A surface that mixes charged, oily and sulfur-bearing side chains poses an awkward chemical problem: a binder must cover the greasy parts without stripping water from charges it cannot pair. That was the problem on gamma-glutamylcyclotransferase from Pentatominae, and the binder was a nanobody. Nothing here was measured; every structure and binding effect was a computational prediction.

The target: MARKKKYLYFAYCVNMLSSRMECCVDKNIVRKGHAKLDGYKLLFGSYNEEWEGCLPTIAKSCCSDDVVWGVLWEVDESVKPRLDRLQGVGNKIYEQCEVEVNVFKSSSAARAMTYRLAKRPLSPILYRDLHPRLRYRPSKLYLEEMVKGAAESGLPTFYLKKLKNIAHNGYGKGTGEISVAIL

The starting nanobody: QVQLQESGGGSVQAGGSLTLSCAASGYGGILAVTGWFRQAPGKENEGVAAIATVTGFTTYADSVKGRFTISRDNAKDTVYLRMNSLKPEDTAIYYCASGLFFRLSLGGYKYWGQGTQVTVSS

Predicted starting complex, target first:
Amino acid sequence: MARKKKYLYFAYCVNMLSSRMECCVDKNIVRKGHAKLDGYKLLFGSYNEEWEGCLPTIAKSCCSDDVVWGVLWEVDESVKPRLDRLQGVGNKIYEQCEVEVNVFKSSSAARAMTYRLAKRPLSPILYRDLHPRLRYRPSKLYLEEMVKGAAESGLPTFYLKKLKNIAHNGYGKGTGEISVAIL
Amino acid sequence: QVQLQESGGGSVQAGGSLTLSCAASGYGGILAVTGWFRQAPGKENEGVAAIATVTGFTTYADSVKGRFTISRDNAKDTVYLRMNSLKPEDTAIYYCASGLFFRLSLGGYKYWGQGTQVTVSS
Repeated sequence: MARKKKYLYFAYCVNMLSSRMECCVDKNIVRKGHAKLDGYKLLFGSYNEEWEGCLPTIAKSCCSDDVVWGVLWEVDESVKPRLDRLQGVGNKIYEQCEVEVNVFKSSSAARAMTYRLAKRPLSPILYRDLHPRLRYRPSKLYLEEMVKGAAESGLPTFYLKKLKNIAHNGYGKGTGEISVAIL
Repeated sequence: QVQLQESGGGSVQAGGSLTLSCAASGYGGILAVTGWFRQAPGKENEGVAAIATVTGFTTYADSVKGRFTISRDNAKDTVYLRMNSLKPEDTAIYYCASGLFFRLSLGGYKYWGQGTQVTVSS
């Protein structure tokens, strides 16, 4: 009984894309739908060399109208170490946390596990006295994959537009043409 | 930094077989996917096969399905491409690559090998 425990994972990052979850976590992963996390905002921090840009996180917002949409995955506890590895928990990139989400077209909230950056990103307020060029931005490549996952899962059109409008750093020529010749 | 080294290329007659190897060393990040790509003379790079490091899930280009098999030896950090029923149109430089996405497109593959030549005579 304990070995067949399952839990809900709320994904708001590139893990919204089913092919990524299937390849890296569980080939039989089950999507339970999509949901919104009220009172939270999406932020970017912690530069990642593989993605060549900052990684997403969530934080509680002072604005009650802020919301983060995402995908709910049903995850077997036996594959949780794979998901933790994908999120870099062992290297203290992300840490686990629990949130309460409102399931789309459901009358009930659900408790879900999710991940947030272990190092708190500087807020825009903390950057007031910094040079304007010092900004936490995702790579173009990362953002495009987030948008693909959000679209695949049928997140609301207004939220897709919000994601597409996130400023990125322009980096993300993930074409192999230059990399193949040099590597 | 991840470094990739291909081996196993060579010349064979049509209908023959070859197995390519891609050995990985130098662990700097999460290697989610290993893929094989090829570039024939005068043609664009194309994806051939990919394998997910953790789950072992595989995908193939339509042109090689049923003939090529990608596999991984976790103990040796080595990925193989077994190529059977080879055709002259399989002649190309074959590259292994490690990347972020489970797909056959070039985007998101961060680390690349130097390539190994496969020549198939009719």

Numbering ran sequentially along each chain, without an antibody scheme. All substitutions were in the binder's recognition loops, CDR1, CDR2 and CDR3. Each mutant was built from, and compared with, the best design so far, which I call the reference.

## Mutant 1: positions 30 and 102

We began with glycine in place of Ile30 in CDR1 and leucine in place of Phe102 in CDR3. The starting nanobody had no reliable placement on the target, so neither residue had known partners. The mutant was predicted to underperform it and was dropped. It too lacked a dependable pose, leaving no contacts to explain the difference.

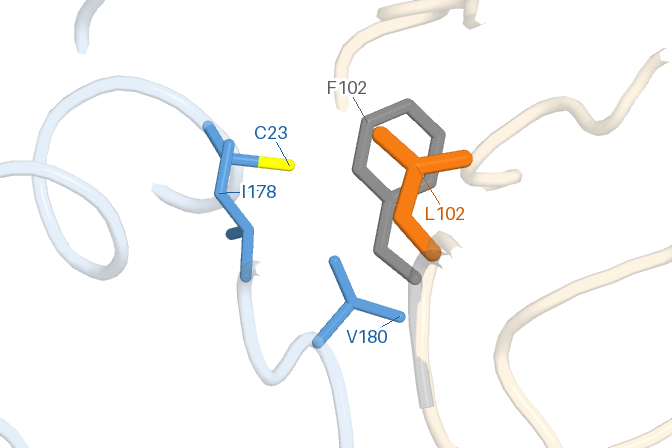
Leucine (orange) in place of Phe102 (gray) with target Cys23, Ile178 and Val180 (blue), the old binder laid onto the new pose. These views use one predicted model apiece and draw its polar contacts as dashes; the text counts only contacts that most of the models share.

## Mutant 2: positions 32 and 57

Next came proline in place of Ala32 in CDR1 and glycine in place of Phe57 in CDR2, again with no known partners. Carrying these, the nanobody was predicted to bind far better, and it became the reference. A credible pose appeared, with Pro32 against target Cys24 and Gly57 grazing target Lys27. Proline may have stiffened its loop, or losing the phenyl ring may have made room; the pair could not be separated.

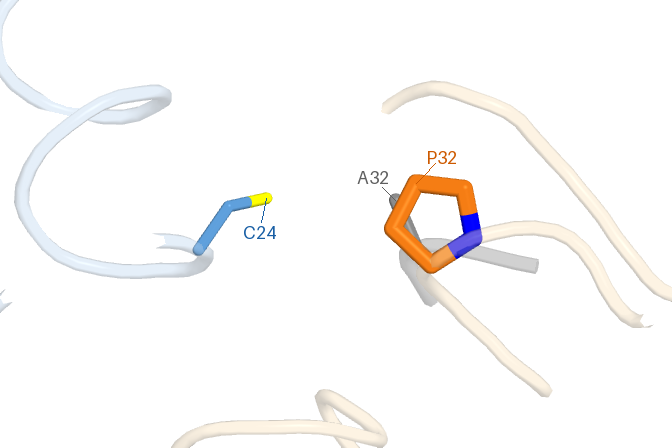
Proline in place of Ala32, with target Cys24.

## Mutant 3: positions 100 and 106

In CDR3, phenylalanine went in place of Leu100, which lay against target Glu50 and Trp51, and glutamate in place of Leu106, which had no steady partner. Against the reference, the prediction came out far worse, and the pose became unreliable. A new negative charge near an acidic patch might have been responsible, though the ring could not be cleared of blame.

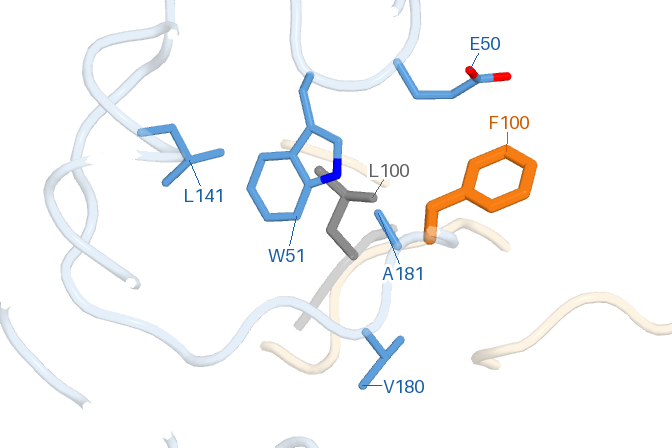
Phenylalanine in place of Leu100, with target Glu50, Trp51 and Leu141.

## Mutant 4: positions 27 and 55

This mutant had histidine in place of Tyr27, a CDR1 residue without lasting contacts, and tryptophan in place of Thr55 in CDR2. The threonine hydrogen-bonded to the backbone of target Cys23 and nestled against Cys23, Cys24 and Lys27. With these substitutions, the nanobody was expected to bind far less avidly. No trustworthy pose remained, plausibly because an indole was too large for the threonine's niche.

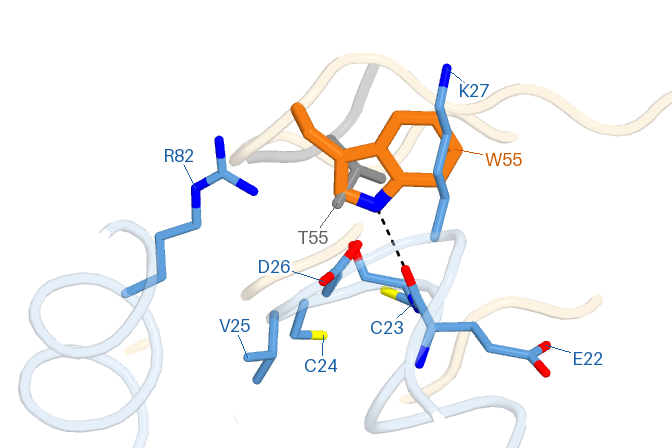
Tryptophan in place of Thr55, with the target stretch from Glu22 to Lys27.

## Mutant 5: positions 55 and 103

We then saw lysine in place of that same Thr55, and asparagine in place of Arg103 in CDR3. The arginine formed a salt bridge with target Glu145, although it also sat near the like charge of Lys148. The computed verdict was a large loss, with no convincing placement. Asparagine could not replace the ion pair, and lysine lacked threonine's compact shape; either might have sufficed.

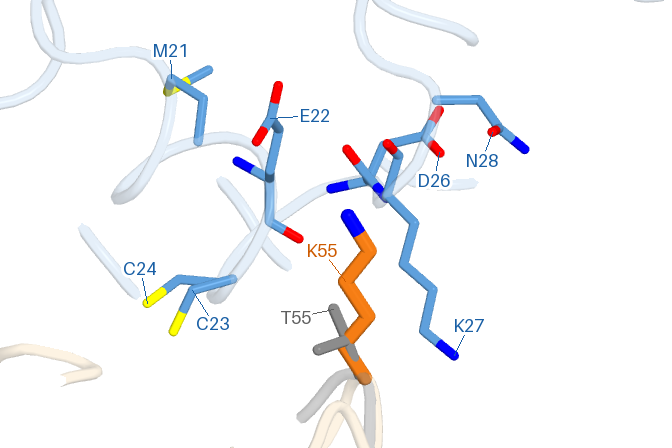
Lysine in place of Thr55, laid onto the earlier pose, with target Cys23, Cys24 and Lys27.

## Mutant 6: positions 32 and 57

Here alanine returned in place of Pro32, which touched target Cys24, and lysine went in place of Gly57, which skimmed target Lys27. The mutant was predicted to fall far short of the reference, and its pose was uncertain. CDR1 may have missed the proline's rigidity, or the new lysine may have been repelled by the target's.

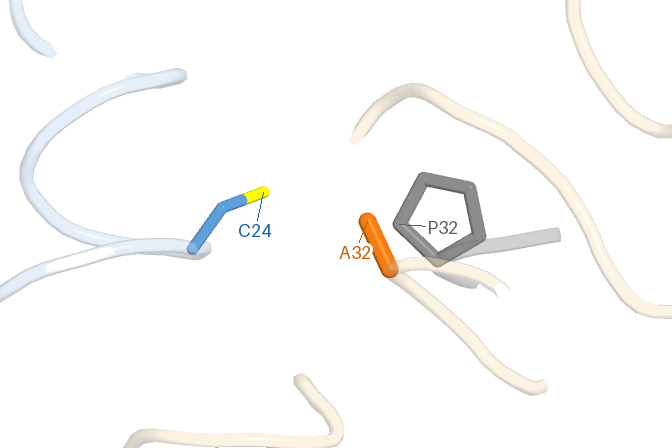
Alanine in place of Pro32, with target Cys24.

## Mutant 7: positions 31 and 102

Histidine went in place of Leu31, a CDR1 residue resting on target Glu50, and methionine in place of Phe102, which covered target Cys23. Carrying both, the nanobody was predicted to bind far worse and could not be placed reliably. Methionine preserved the oily character, which cast some suspicion on the more polar histidine, but neither was tested alone.

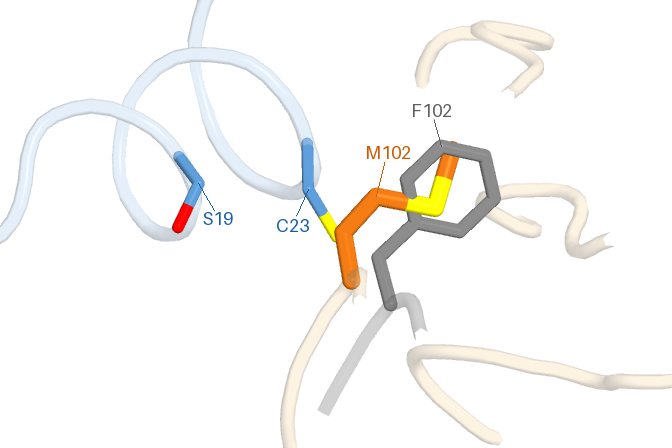
Methionine in place of Phe102, with target Ser19 and Cys23.

## Mutant 8: positions 27 and 101

Next were glutamine in place of Tyr27, still without a steady partner, and serine in place of Phe101, whose CDR3 ring lay against target Trp51, Leu141 and Glu145. The modelled comparison came out worse, so the reference stood.

The pose survived but shifted. Gln27 found no partner, while Ser101 hydrogen-bonded to target Glu145. The binder's Thr55 and Lys110 gained hydrogen bonds to the backbones of target Glu22 and Glu49 respectively, and its Arg103 leaned on target Lys148, but Lys110 lost a salt bridge to target Glu52. The new polar contacts apparently did not repay the loss of the ring and that ion pair.

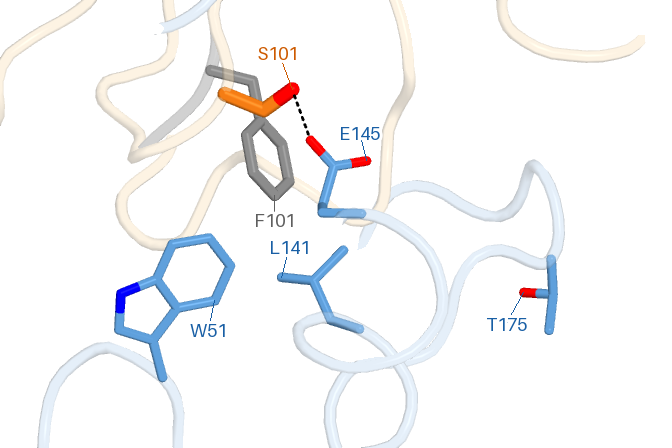
Serine in place of Phe101, with target Trp51, Leu141 and Glu145.

## Mutant 9: positions 54 and 100

Arginine went in place of Val54, which touched target Cys24 and Arg82 from CDR2, and tyrosine in place of Leu100, the neighbor of target Glu50 and Trp51. With this pair, the nanobody was expected to hold the target far less tightly. No dependable pose emerged. Setting an arginine beside the target's Arg82 was a plausible cause, though the tyrosine's share was unknown.

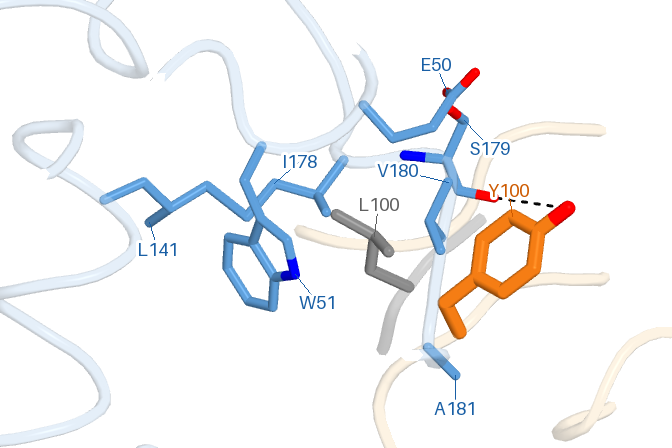
Tyrosine in place of Leu100, with target Glu50, Trp51 and Leu141.

## Mutant 10: positions 57 and 102

This mutant had serine in place of Gly57, on the fringe of target Lys27, and leucine in place of Phe102, over target Cys23. The computed verdict was a gain, and it became the reference. Ser57 brushed target Glu22 and Lys27, while Leu102 kept the contact with Cys23. Such small contact changes did not really explain the gain. Leucine had also featured in the first mutant, so its value may have depended on its surroundings.

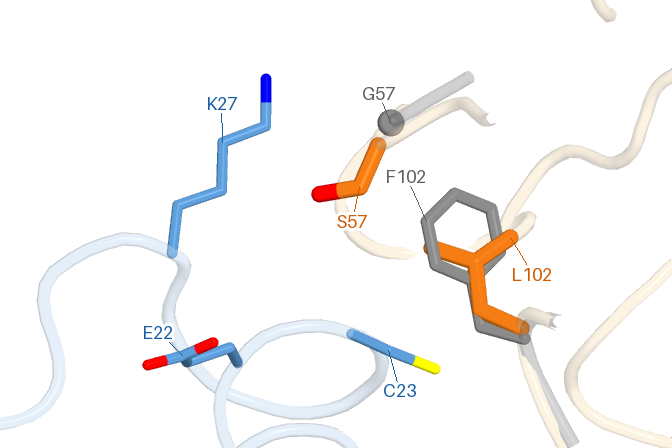
Serine in place of Gly57 and leucine in place of Phe102, with target Glu22, Cys23 and Lys27.

## Mutant 11: positions 31 and 100

Then came glutamate in place of Leu31 and isoleucine in place of Leu100. Both leucines touched target Glu50, and Leu100 also reached Trp51. The mutant was predicted to underperform the reference badly, with no credible pose. Glutamate facing glutamate suggested repulsion, although isoleucine's branching near the backbone may also have fitted poorly.

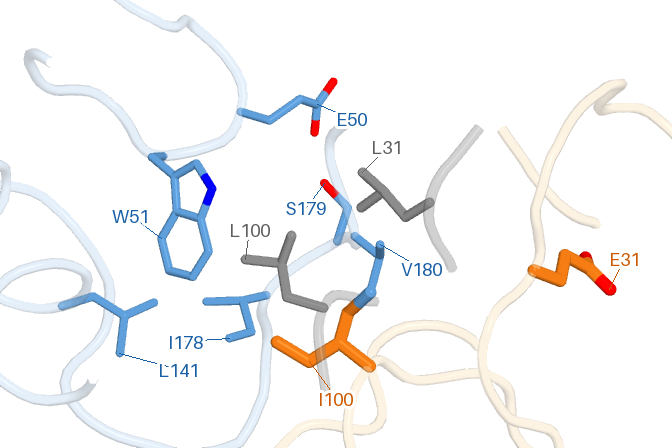
Glutamate in place of Leu31 and isoleucine in place of Leu100, with target Glu50 and Trp51.

## Mutant 12: positions 30 and 100

Glycine went in place of Ile30, which had no stable contact, and tyrosine in place of Leu100, still against target Glu50 and Trp51. Carrying these, the nanobody was predicted to bind better, and it took over as the reference.

Gly30 had no steady partner either. Tyr100 lay against target Glu50, Trp51 and Leu141, hydrogen-bonded to Glu50's side chain and backbone, and used its own backbone to bond with target Arg20. The pose shifted, bringing the binder's Pro32 and Val33 onto target Cys23 and its Val54 against Cys24. In exchange, Thr55 lost a backbone hydrogen bond to target Lys27, Phe101 left target Leu141, and Lys110 lost its salt bridge to target Glu52.

A ring bearing a hydroxyl seemed to suit this half-oily, half-polar patch. That made the arginine the likelier culprit in mutant 9, although the glycine and the newer background might also have helped here.

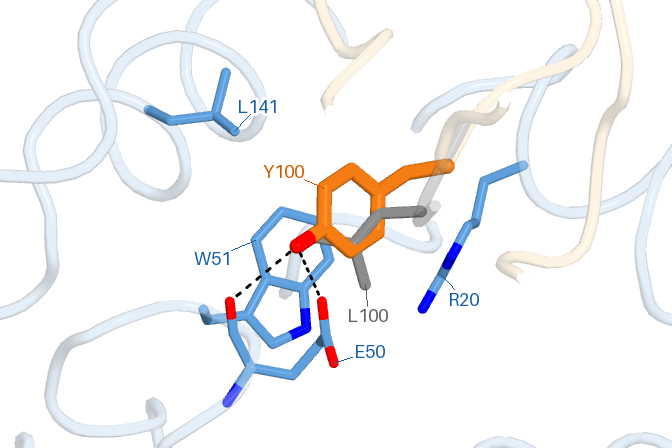
Tyrosine in place of Leu100, with target Arg20, Glu50, Trp51 and Leu141.

## Mutant 13: positions 52 and 101

Threonine went in place of Ala52, which met target Cys23 from CDR2, and glycine in place of Phe101, now surrounded by target Val14, Leu17, Arg20, Trp51 and Glu145. Against the reference, the prediction was far worse, and the placement became unreliable. Removing the ring probably left a hollow, consistent with the serine result, though threonine may also have crowded the cysteine.

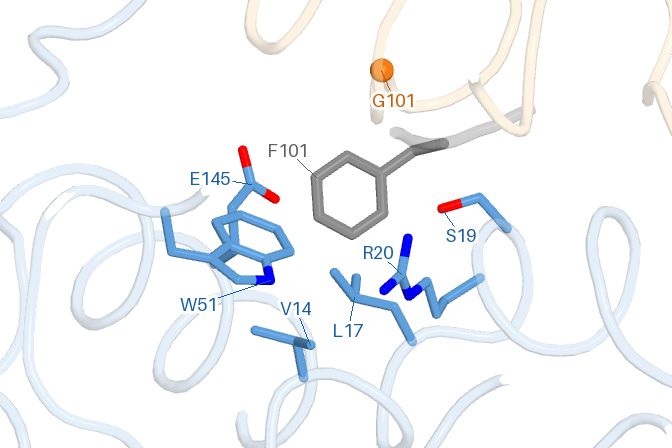
Glycine in place of Phe101, laid onto the earlier pose, with target Val14, Leu17, Arg20, Trp51 and Glu145.

## Mutant 14: positions 102 and 103

Next came asparagine in place of Leu102 and threonine in place of Arg103. The leucine covered target Cys23 and made a backbone-to-backbone hydrogen bond with Ser19; the arginine still paired with target Glu145, near Lys148. With both replaced, the nanobody was expected to bind far less avidly. It had no settled pose, perhaps because an oily contact and a salt bridge were given up together.

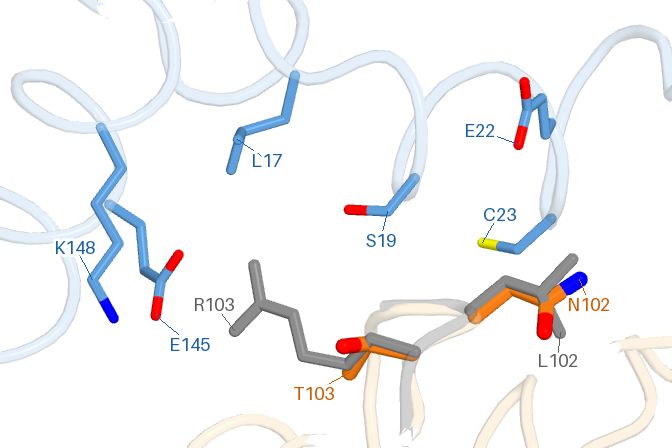
Asparagine in place of Leu102 and threonine in place of Arg103, laid onto the earlier pose, with target Ser19, Cys23 and Glu145.

## Mutant 15: positions 55 and 100

Isoleucine went in place of Thr55, which now hydrogen-bonded to the backbone of target Glu22 and Cys23 and lay along Cys23 through Asp26. Valine went in place of Tyr100, the partner of target Arg20, Glu50, Trp51 and Leu141. The computed verdict was a heavy loss, without a believable pose. Both substitutions removed a hydroxyl, and presumably the side-chain hydrogen bonds with it.

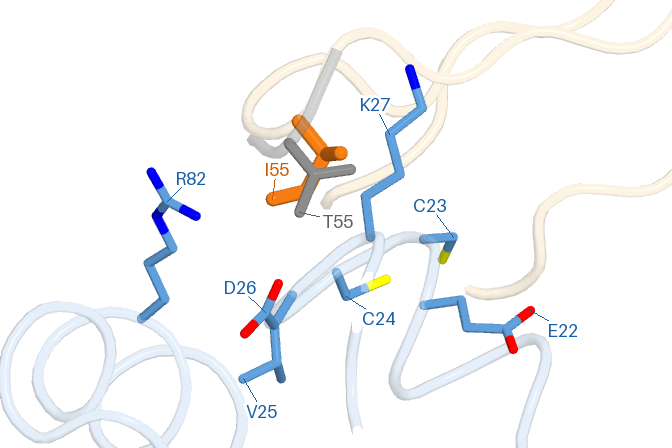
Isoleucine in place of Thr55, with target Glu22 through Lys27.

## Mutant 16: positions 106 and 109

In CDR3, asparagine went in place of Leu106, which now rested on target Gly176, and arginine in place of Tyr109, which just reached target Thr175. The mutant was predicted to perform far below the reference, and its pose was doubtful. Those light contacts hardly explained so large a drop; the two residues may have supported the loop's own shape.

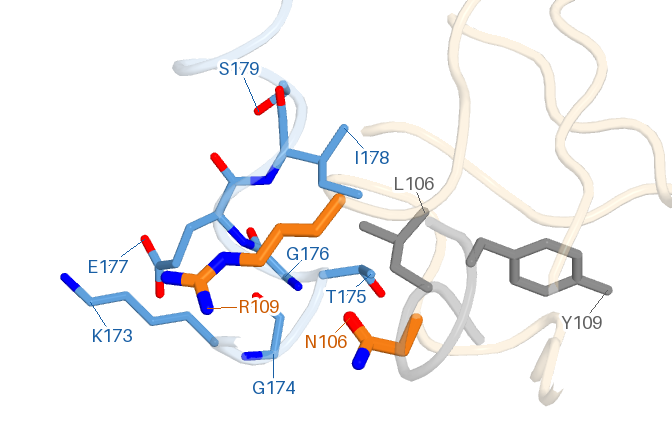
Asparagine in place of Leu106 and arginine in place of Tyr109, laid onto the earlier pose, with target Thr175 and Gly176.

## Mutant 17: positions 55 and 102

Isoleucine again went in place of Thr55, which bonded to the backbone of target Glu22 and Cys23, this time with arginine in place of Leu102, which contacted target Ser19 and Cys23. Carrying these, the nanobody was predicted to bind far worse and had no reliable placement. The missing hydroxyl was again a suspect, as was putting a charge over the cysteine.

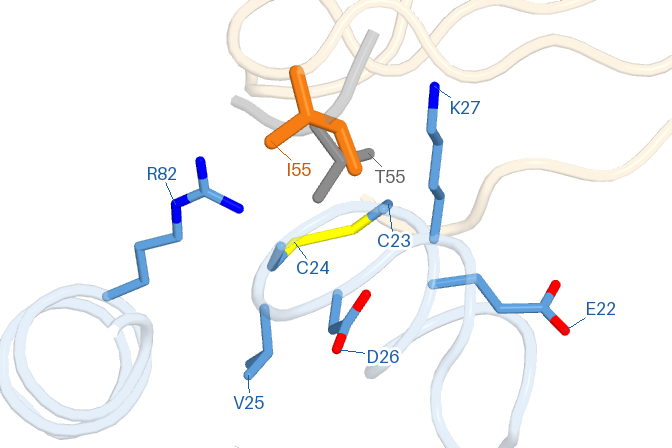
Isoleucine in place of Thr55, laid onto the earlier pose, with target Glu22, Cys23 and Cys24.

## What the target asked for

The best design was mutant 12, carrying Gly30, Pro32, Ser57, Tyr100 and Leu102. It was predicted to bind far better than the start, with moderate confidence in the interface.

Its sequence: QVQLQESGGGSVQAGGSLTLSCAASGYGGGLPVTGWFRQAPGKENEGVAAIATVTGSTTYADSVKGRFTISRDNAKDTVYLRMNSLKPEDTAIYYCASGYFLRLSLGGYKYWGQGTQVTVSS

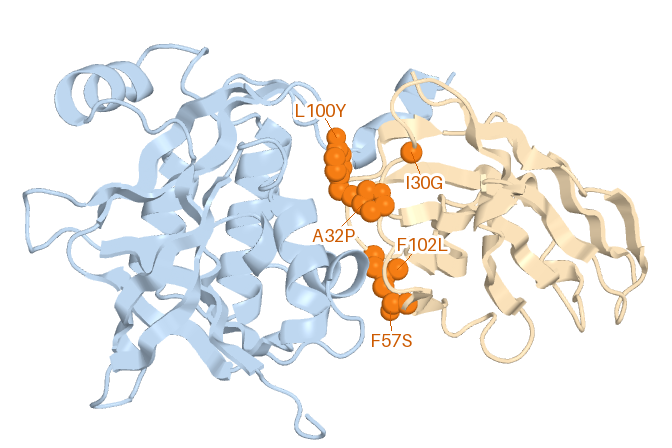
The final complex, with the target pale blue, the binder pale orange and side chains that differ from the start as orange spheres.

Because substitutions came in pairs, lessons about single positions remained inferences. Around the target's Cys23 and Cys24, the predictions favored compact, nonpolar binder residues: Pro32, Val33, Ala52, Val54 and Leu102. Beside them, they favored the small hydroxyl-bearing Thr55 to meet the target's backbone, and a small residue at binder position 57.

Near the target's Trp51, they favored two binder rings, Tyr100 for packing with hydrogen bonds and Phe101 to fill the space by target Val14 and Leu17. The binder's Arg103 paired with target Glu145, while its Leu31, Lys110 and Tyr111 gathered around target Glu50. At the edge, the binder's Leu106 and framework Trp112 met target Gly176 and Ile178.

In the binder, the predictions argued against replacing Thr55 or Arg103, shrinking Phe101, or making positions 102 and 106 polar. They also discouraged facing the target's Glu50, Arg82 or Lys27 with a charge of the same sign.